# Editing a nanobody against the sheet face of acylphosphatase

The surface this nanobody covers on Motilimonas acylphosphatase is a stretch of beta sheet and its adjoining loops. Leucine and valine side chains form a small hydrophobic patch, surrounded by polar and charged residues.

Target sequence: MAHIGVEVLVSGVVQGVGFRFFTTREAEKLEITGHVSNLADGDVRVEAYGDPANIKTLLAWLEHGPNSAKVAHLVAKEIPFKQVHAFTVE

Starting nanobody (VHH): QVQLVESGGGLVQAGGSLRLSCAASGFTGRIVKMYWYRQAPGKEREWVAAIFTDSDYTRYADSVKGRFTISRDNAKNTVYLQMNSLKPEDTAVYYCNVYIWPPGSPSSQYWGQGTQVTVSA

The two are predicted to dock like this:
Amino acid sequence: MAHIGVEVLVSGVVQGVGFRFFTTREAEKLEITGHVSNLADGDVRVEAYGDPANIKTLLAWLEHGPNSAKVAHLVAKEIPFKQVHAFTVE
Amino acid sequence: QVQLVESGGGLVQAGGSLRLSCAASGFTGRIVKMYWYRQAPGKEREWVAAIFTDSDYTRYADSVKGRFTISRDNAKNTVYLQMNSLKPEDTAVYYCNVYIWPPGSPSSQYWGQGTQVTVSA
């Protein structure tokens, strides 16, 4: 199956709680590439590329995040696949 | 073309109130988040408030918490900023910004041209 991309915005108590670090680790386990970043409004943005089943698994994890986070709202949209070679923190 | 039209700025005395509006048009897809930013003379633009279009989740910069309220009207693709208890340090050009998810494309952000708010001591 062709790889897909997803863009995700995660809101709540999600900055300063290890969210980006743990997202990177989950993405690496799932062979997902892309990046995670903190936004000025306190949200976390994830851009992720990979196998559709693995993307679904990552999305399910992002709804809760690491134990120290409190996810209040999440929106996601499928985007075109883009070839990148790692999952990074930006 | 995407157009953002801000209105409601003006001159007001400290302690007063203003209500800003910003209407978006000419886009395809869905507006996901709407923002207010501001830029005071000689300073960098700073984020002020954010609201999602699919929930009541809002967020504010610390400097405006308790004084400013962001709201929206999805039927009009319009975001509002109710500014109460205004202080001279709130003087700035206020910009709206929208985060759009077009069909089949990555997200895009669009900026308005700004509306001046001046708070006299």

Residues are numbered sequentially along each chain, not by an antibody scheme. All structures and outcomes here come from computation, not from experiment. Each candidate is built on, and compared with, the best design so far, called the working design.

## W101F

Predicted binding to the target under W101F is preserved. In CDR3, the binder's Trp101 hydrogen-bonds to target Glu7 and rests against Glu7, Val75, Ala76 and Lys77. The smaller phenylalanine keeps only the Lys77 contact, at surprisingly little cost. With nothing gained, tryptophan stays.

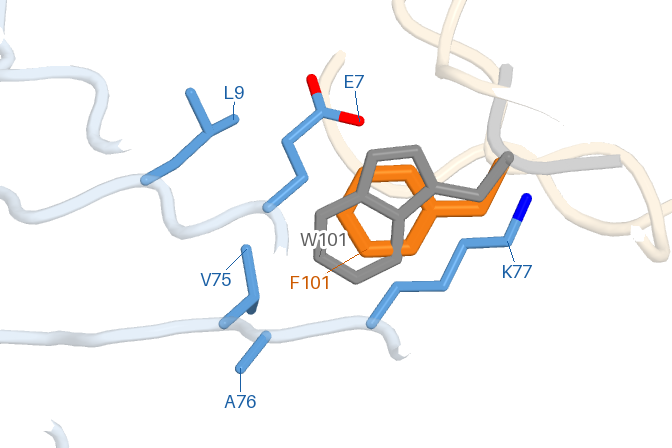
W101F, with the old side chain in gray, the new one in orange, and target Glu7, Leu9, Val75, Ala76 and Lys77 in blue. Each close-up shows one of several predicted models, with close polar atoms joined by dashes; some don't hold up in repeat predictions, and the text doesn't count them.

## K33Y

According to the prediction, the K33Y variant binds far worse than the working design. Lys33 in CDR1 forms salt bridges with target Asp41 and Asp43, while the tyrosine candidate has no reliable bound arrangement. A bulky, neutral ring is probably a poor partner for this acidic spot.

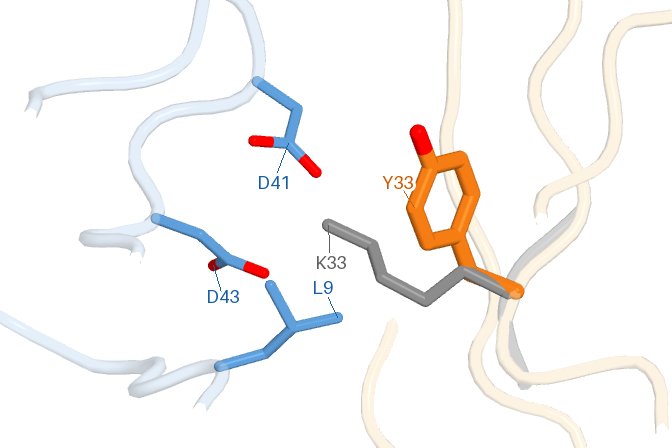
K33Y laid onto the earlier design's pose, beside target Leu9, Asp41 and Asp43.

## D54H

Should D54H be made, recognition of the target is expected to continue much as before. The hydrogen bond from CDR2's Asp54 to target His73 disappears, as does the packing of binder Phe52 against target Ser11. The binder's Ser55 picks up a bond to His73, which may compensate. The edit is not kept.

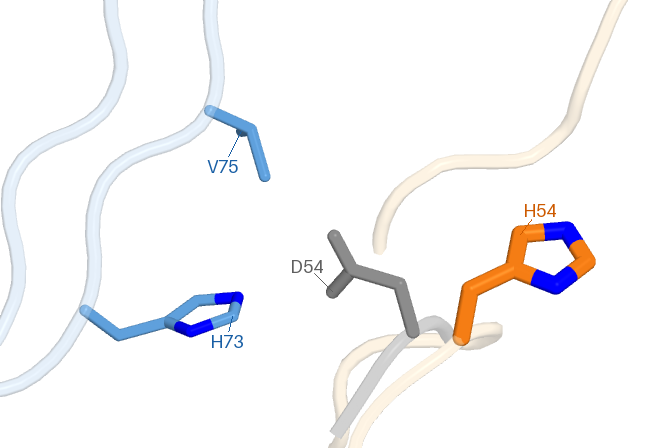
D54H beside target His73 and Val75.

## V32S/G104D

Think of V32S/G104D as a large downgrade to predicted binding. Val32 in CDR1 only grazes target Leu9 and Val75, and Gly104 in CDR3 only brushes target Lys77 and Pro80. The candidate cannot be placed with confidence, which such light contacts do not explain.

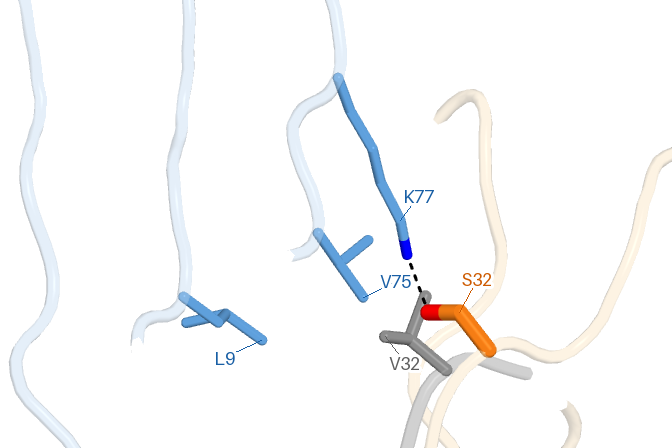
V32S with target Leu9, Val75 and Lys77.

## F52W/Y99L

Next comes F52W/Y99L, and modelled affinity worsens sharply. Phe52 in CDR2 lies against target Leu9, Ser11, His73 and Val75. Tyr99 in CDR3 hydrogen-bonds to target Glu7 and Arg45 and also touches Leu9. No dependable complex emerges after the swap. Tryptophan may be too bulky for its site, but neither edit is tested alone.

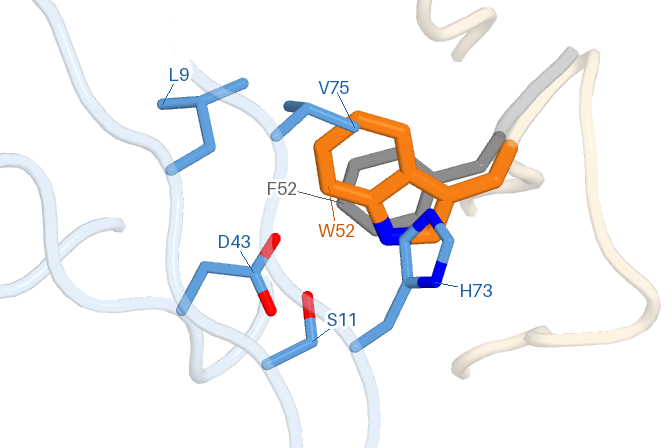
F52W laid onto the earlier design's pose, among target Leu9, Ser11, Asp43, His73 and Val75.

## P102W

Under P102W, computed binding is about the same. Pro102 in CDR3 hydrogen-bonds to target Lys77 through its backbone, and tryptophan does likewise. A main-chain bond needs no particular side chain, which probably explains the tolerance. Proline stays.

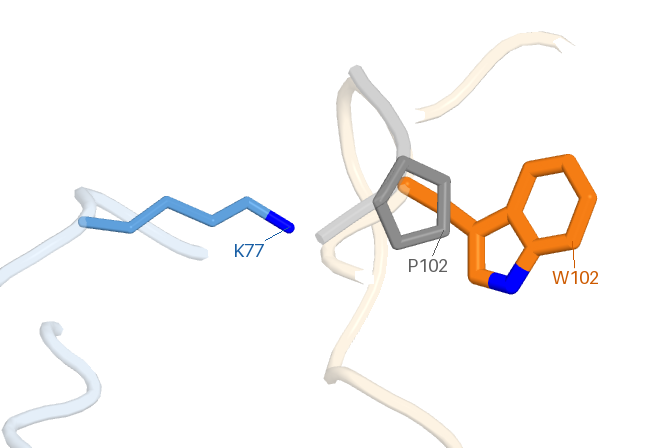
P102W beside target Lys77.

## W101G/G104L

The prediction has the W101G/G104L variant binding far worse than the working design. Glycine removes the ring that covers target Glu7, Val75, Ala76 and Lys77, while leucine adds bulk where the binder made only glancing contact. The resulting pose is uncertain. Adding one glycine and removing another could also reshape CDR3.

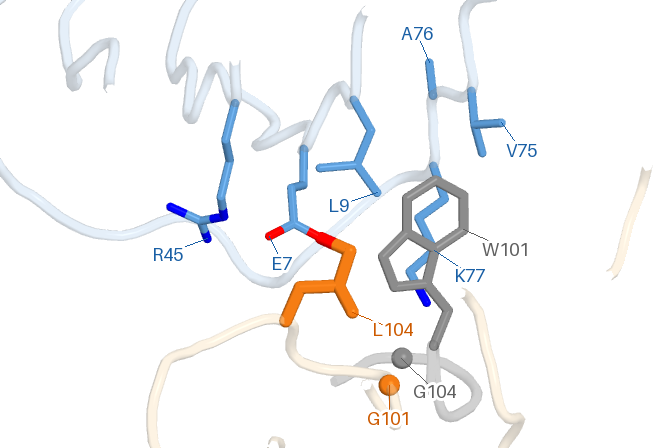
W101G/G104L with target Glu7, Leu9, Arg45, Val75, Ala76 and Lys77.

## W101Y

If W101Y is made, predicted recognition deteriorates severely. Tryptophan's broad contact with the target strands gives way to a complex that cannot be modelled reliably. Since phenylalanine is tolerated here, a smaller ring is not explanation enough. The added hydroxyl may fit poorly, though no contact demonstrates it.

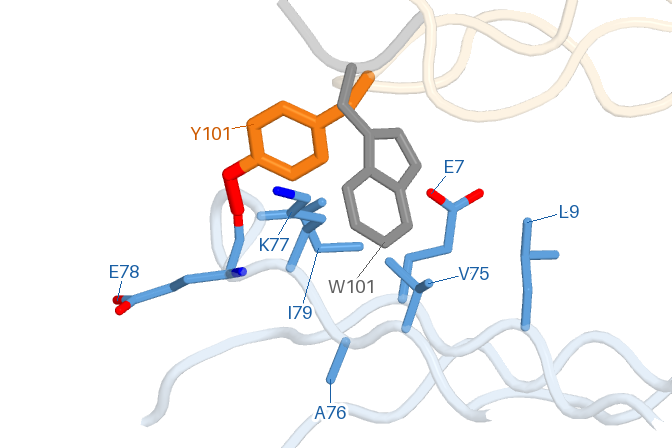
W101Y with target Glu7, Leu9 and the stretch from Val75 to Ile79.

## Y99I

Consider Y99I a neutral edit for predicted binding. Isoleucine gives up tyrosine's hydrogen bonds to target Glu7 and Arg45 and hardly reaches Leu9. Meanwhile binder Val32 settles against target Val75, perhaps offsetting the loss. The starting sequence remains the working design.

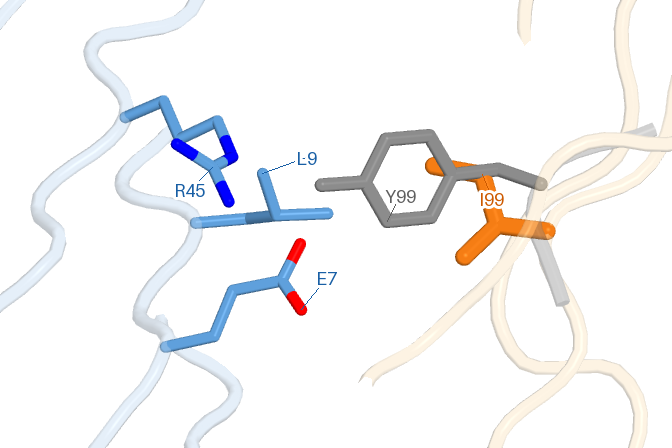
Y99I with target Glu7, Leu9 and Arg45.

## F52Y/S105G

With F52Y/S105G, computed affinity improves. Binder Tyr52 keeps the ring contacts with target Leu9, His73 and Val75 and adds hydrogen bonds to Ser11 and Asp43. In CDR3, Gly105 retains serine's backbone bond to target Lys77. A hydroxyl reaching the polar rim of a hydrophobic patch is a plausible source of the gain, although the edits arrive together. Both enter the working design.

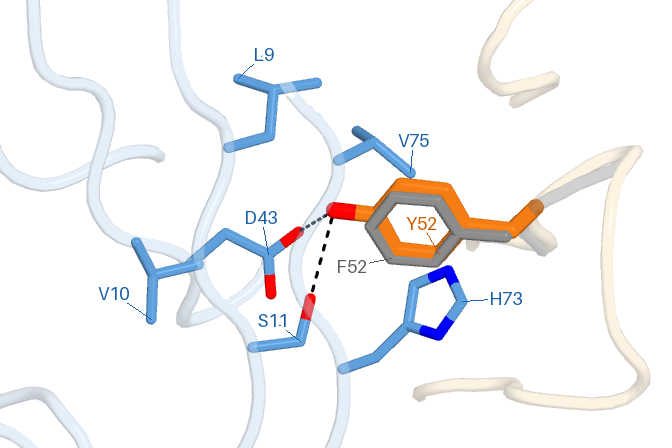
F52Y among target Leu9, Val10, Ser11, Asp43, His73 and Val75.

## M34Y/G105S

Modelled binding under M34Y/G105S is essentially preserved. Position 34 in CDR1 has no lasting target contact with either side chain. The restored Ser105 lacks glycine's backbone bond to target Lys77, and binder Pro102 and Ser107 lose their bonds to target Lys77 and Glu7, respectively. These loop contacts may therefore be fairly dispensable. Neither edit is kept.

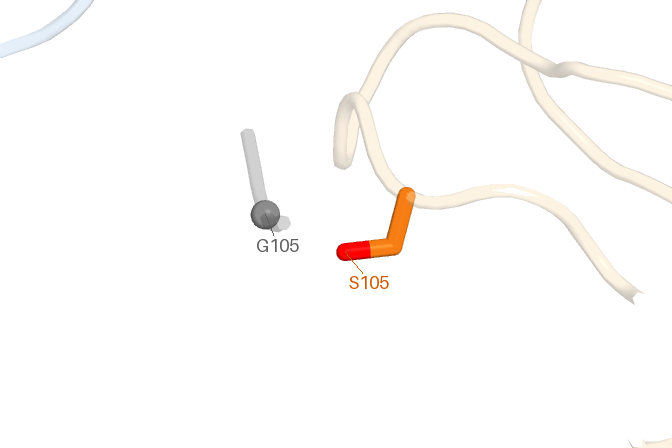
G105S, with the old binder laid onto the new pose and no target residue close enough to draw.

## S55F/G105D

By the prediction, the S55F/G105D variant binds much worse than the working design. Beforehand, Ser55 in CDR2 just skims target His73, and binder Gly105 bonds to target Lys77 through its backbone. Afterwards there is no trustworthy pose to inspect. Added bulk in CDR2 or a charged, less flexible CDR3 could be responsible.

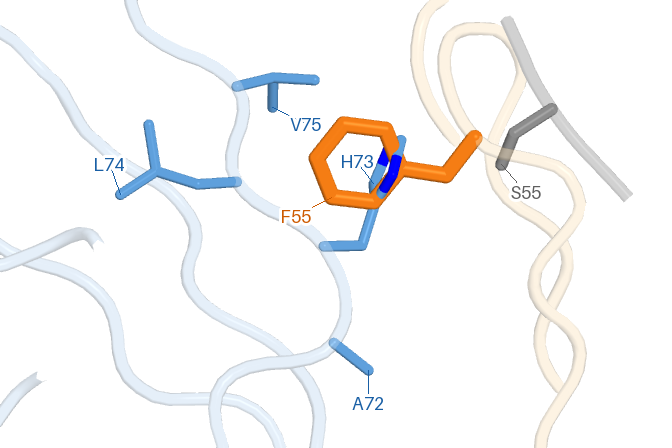
S55F laid onto the earlier design's pose, near target Ala72, His73, Leu74 and Val75.

## Y52F/P102G

Make Y52F/P102G, and recognition is expected to deteriorate. Binder Phe52 still sits on the hydrophobic patch but cannot hydrogen-bond to target Ser11 and Asp43. Binder Gly102 keeps the backbone bond to target Lys77. This again suggests a role for the tyrosine hydroxyl, though a loop loosened by losing proline may contribute.

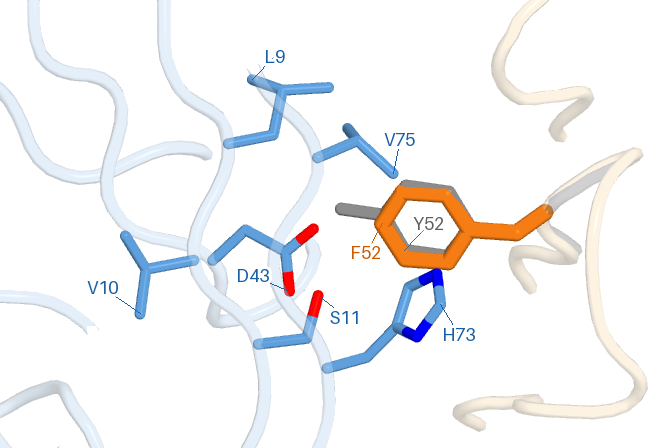
Y52F among target Leu9, Val10, Ser11, Asp43, His73 and Val75.

## W101S

Think of W101S as a downgrade to modelled binding. Serine touches and hydrogen-bonds to target Lys77 but abandons Glu7, Val75 and Ala76. Binder Arg59 also stops packing against target Gly42. A small polar side chain apparently cannot replace the tryptophan ring, so Trp101 stays.

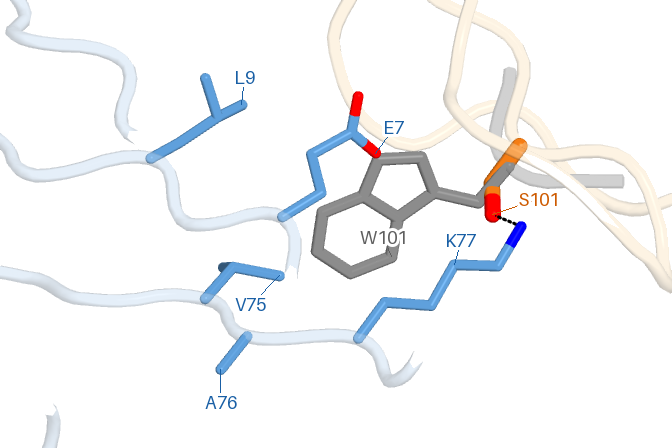
W101S with target Glu7, Leu9, Val75, Ala76 and Lys77.

## S107G

Next is S107G, and predicted affinity improves. In the working design, CDR3's Ser107 hydrogen-bonds to target Glu7 through its side chain, whereas glycine does so through its backbone. Glycine's conformational freedom may let the main chain approach the carboxylate more comfortably. The edit is carried forward.

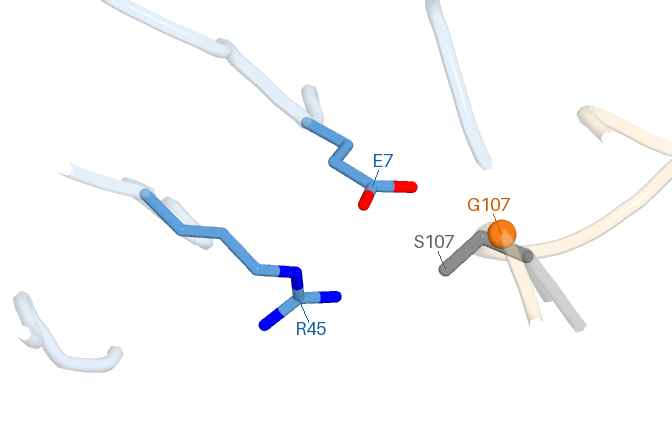
S107G beside target Glu7 and Arg45.

## S108E/Q109N

Computed binding under S108E/Q109N is improved. Neither CDR3 position holds a steady contact with the target before or after, so the contacts do not explain the gain. An indirect effect on loop shape or overall charge is possible. Both edits join the working design.

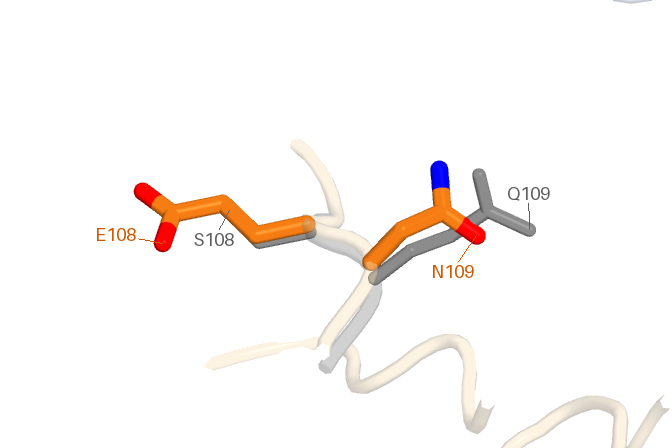
S108E/Q109N, with no target residue near enough to draw.

## P103L/G105K

According to the prediction, the P103L/G105K variant binds far worse than the working design. Binder position 103 still only brushes target Lys77, and position 105 keeps its backbone bond to that residue, so the contacts leave the drop unexplained. Losing proline's rigidity or placing a positive charge near the target's lysine might matter.

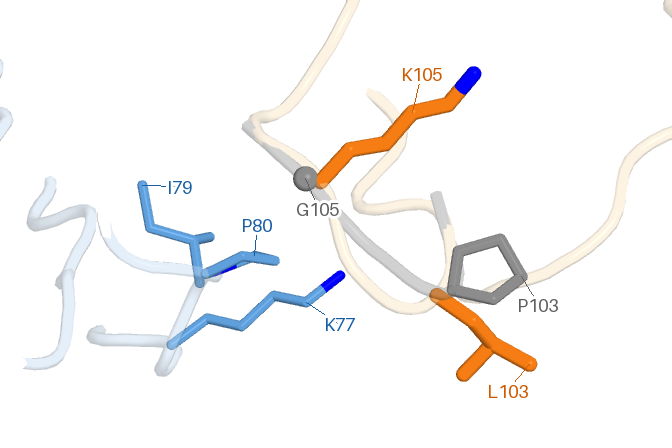
P103L/G105K with target Lys77, Ile79 and Pro80.

## K33R/W101F

Should K33R/W101F be made, recognition is predicted to deteriorate steeply. Binder Arg33 keeps lysine's contact with target Leu9 and its salt bridge to Asp43, but loses the bridge to Asp41. Binder Phe101 touches target Glu7 and Lys77 without tryptophan's hydrogen bond or its reach to Val75 and Ala76.

Other binder residues shift too. Tyr52 trades packing against target Leu9 and Val75 for Ser11, Tyr57 leaves target His73, and Tyr35 gains a hydrogen bond to target Asp41. W101F alone is neutral in the starting design, which casts suspicion on arginine or the combination, though the background has since changed.

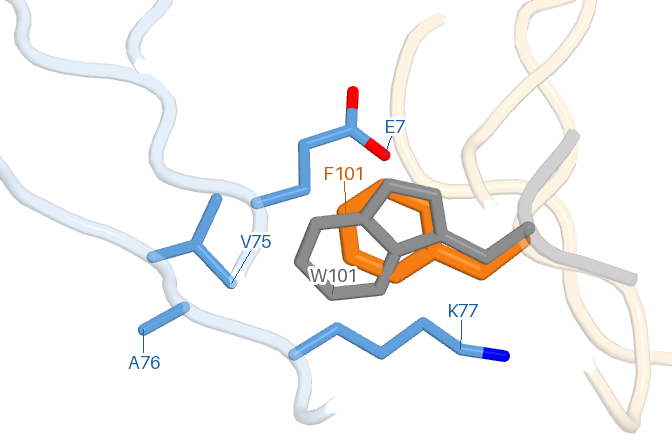
W101F with target Glu7, Val75, Ala76 and Lys77.

## Y99V/G105A

Regard Y99V/G105A as a large downgrade to expected binding. Binder Val99 loses tyrosine's contacts with target Glu7, Leu9 and Arg45. The binder's Ala105 keeps the backbone bond to target Lys77, and its Trp101 gains contact with target Leu9. Because Y99I is tolerated earlier, losing tyrosine may not be the whole story: valine's shorter reach, the alanine or the already edited loop could each contribute.

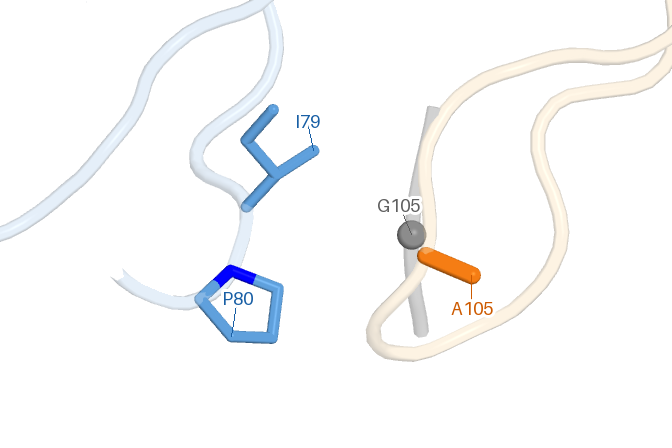
G105A near target Ile79 and Pro80.

## The final design: F52Y/S105G/S107G/S108E/Q109N

The best design overall is the working design reached with S108E/Q109N. It is predicted to bind far better than the starting nanobody, and its interface is modelled with confidence.

Final sequence: QVQLVESGGGLVQAGGSLRLSCAASGFTGRIVKMYWYRQAPGKEREWVAAIYTDSDYTRYADSVKGRFTISRDNAKNTVYLQMNSLKPEDTAVYYCNVYIWPPGGPGENYWGQGTQVTVSA

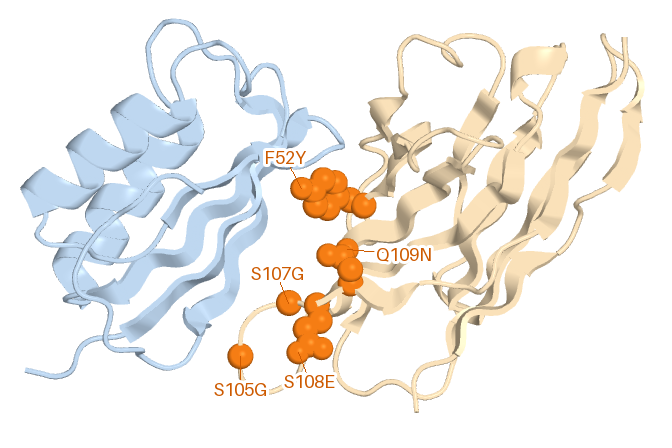
The final complex, with the target in pale blue, the binder in pale orange and the side chains that differ from the start as orange spheres.

## What this target wants from a binder

At the target's acidic Asp41 and Asp43, the predictions favor positive charge. Binder Lys33 bridges to both, while Arg59 pairs with Asp43 and bonds to the nearby target backbone. The binder's Tyr35, Trp47 and Ala50 surround target Asp41, and its Tyr57 lies over target Ser11, Ala72 and His73. Of these binder residues, only Lys33 is tested by editing.

Over target Leu9 and Val75, the predictions favor tyrosine at binder position 52, with a ring for the hydrophobic patch and a hydroxyl for its polar edge. Between target Glu7 and Lys77 they favor binder Trp101, supported by Tyr99, although phenylalanine and isoleucine, respectively, are tolerated as single edits to the starting design. Further along, CDR3 makes contact through its backbone, and the preferred loop has glycines at 105 and 107, followed by Glu108 and Asn109.

The predictions argue against tyrosine at binder position 33 and against tyrosine or serine at 101. Paired edits that replace the binder's Lys33 or Gly104, put tryptophan at 52 or place a charge at 105 also fare badly, though the blame cannot be assigned to a single edit.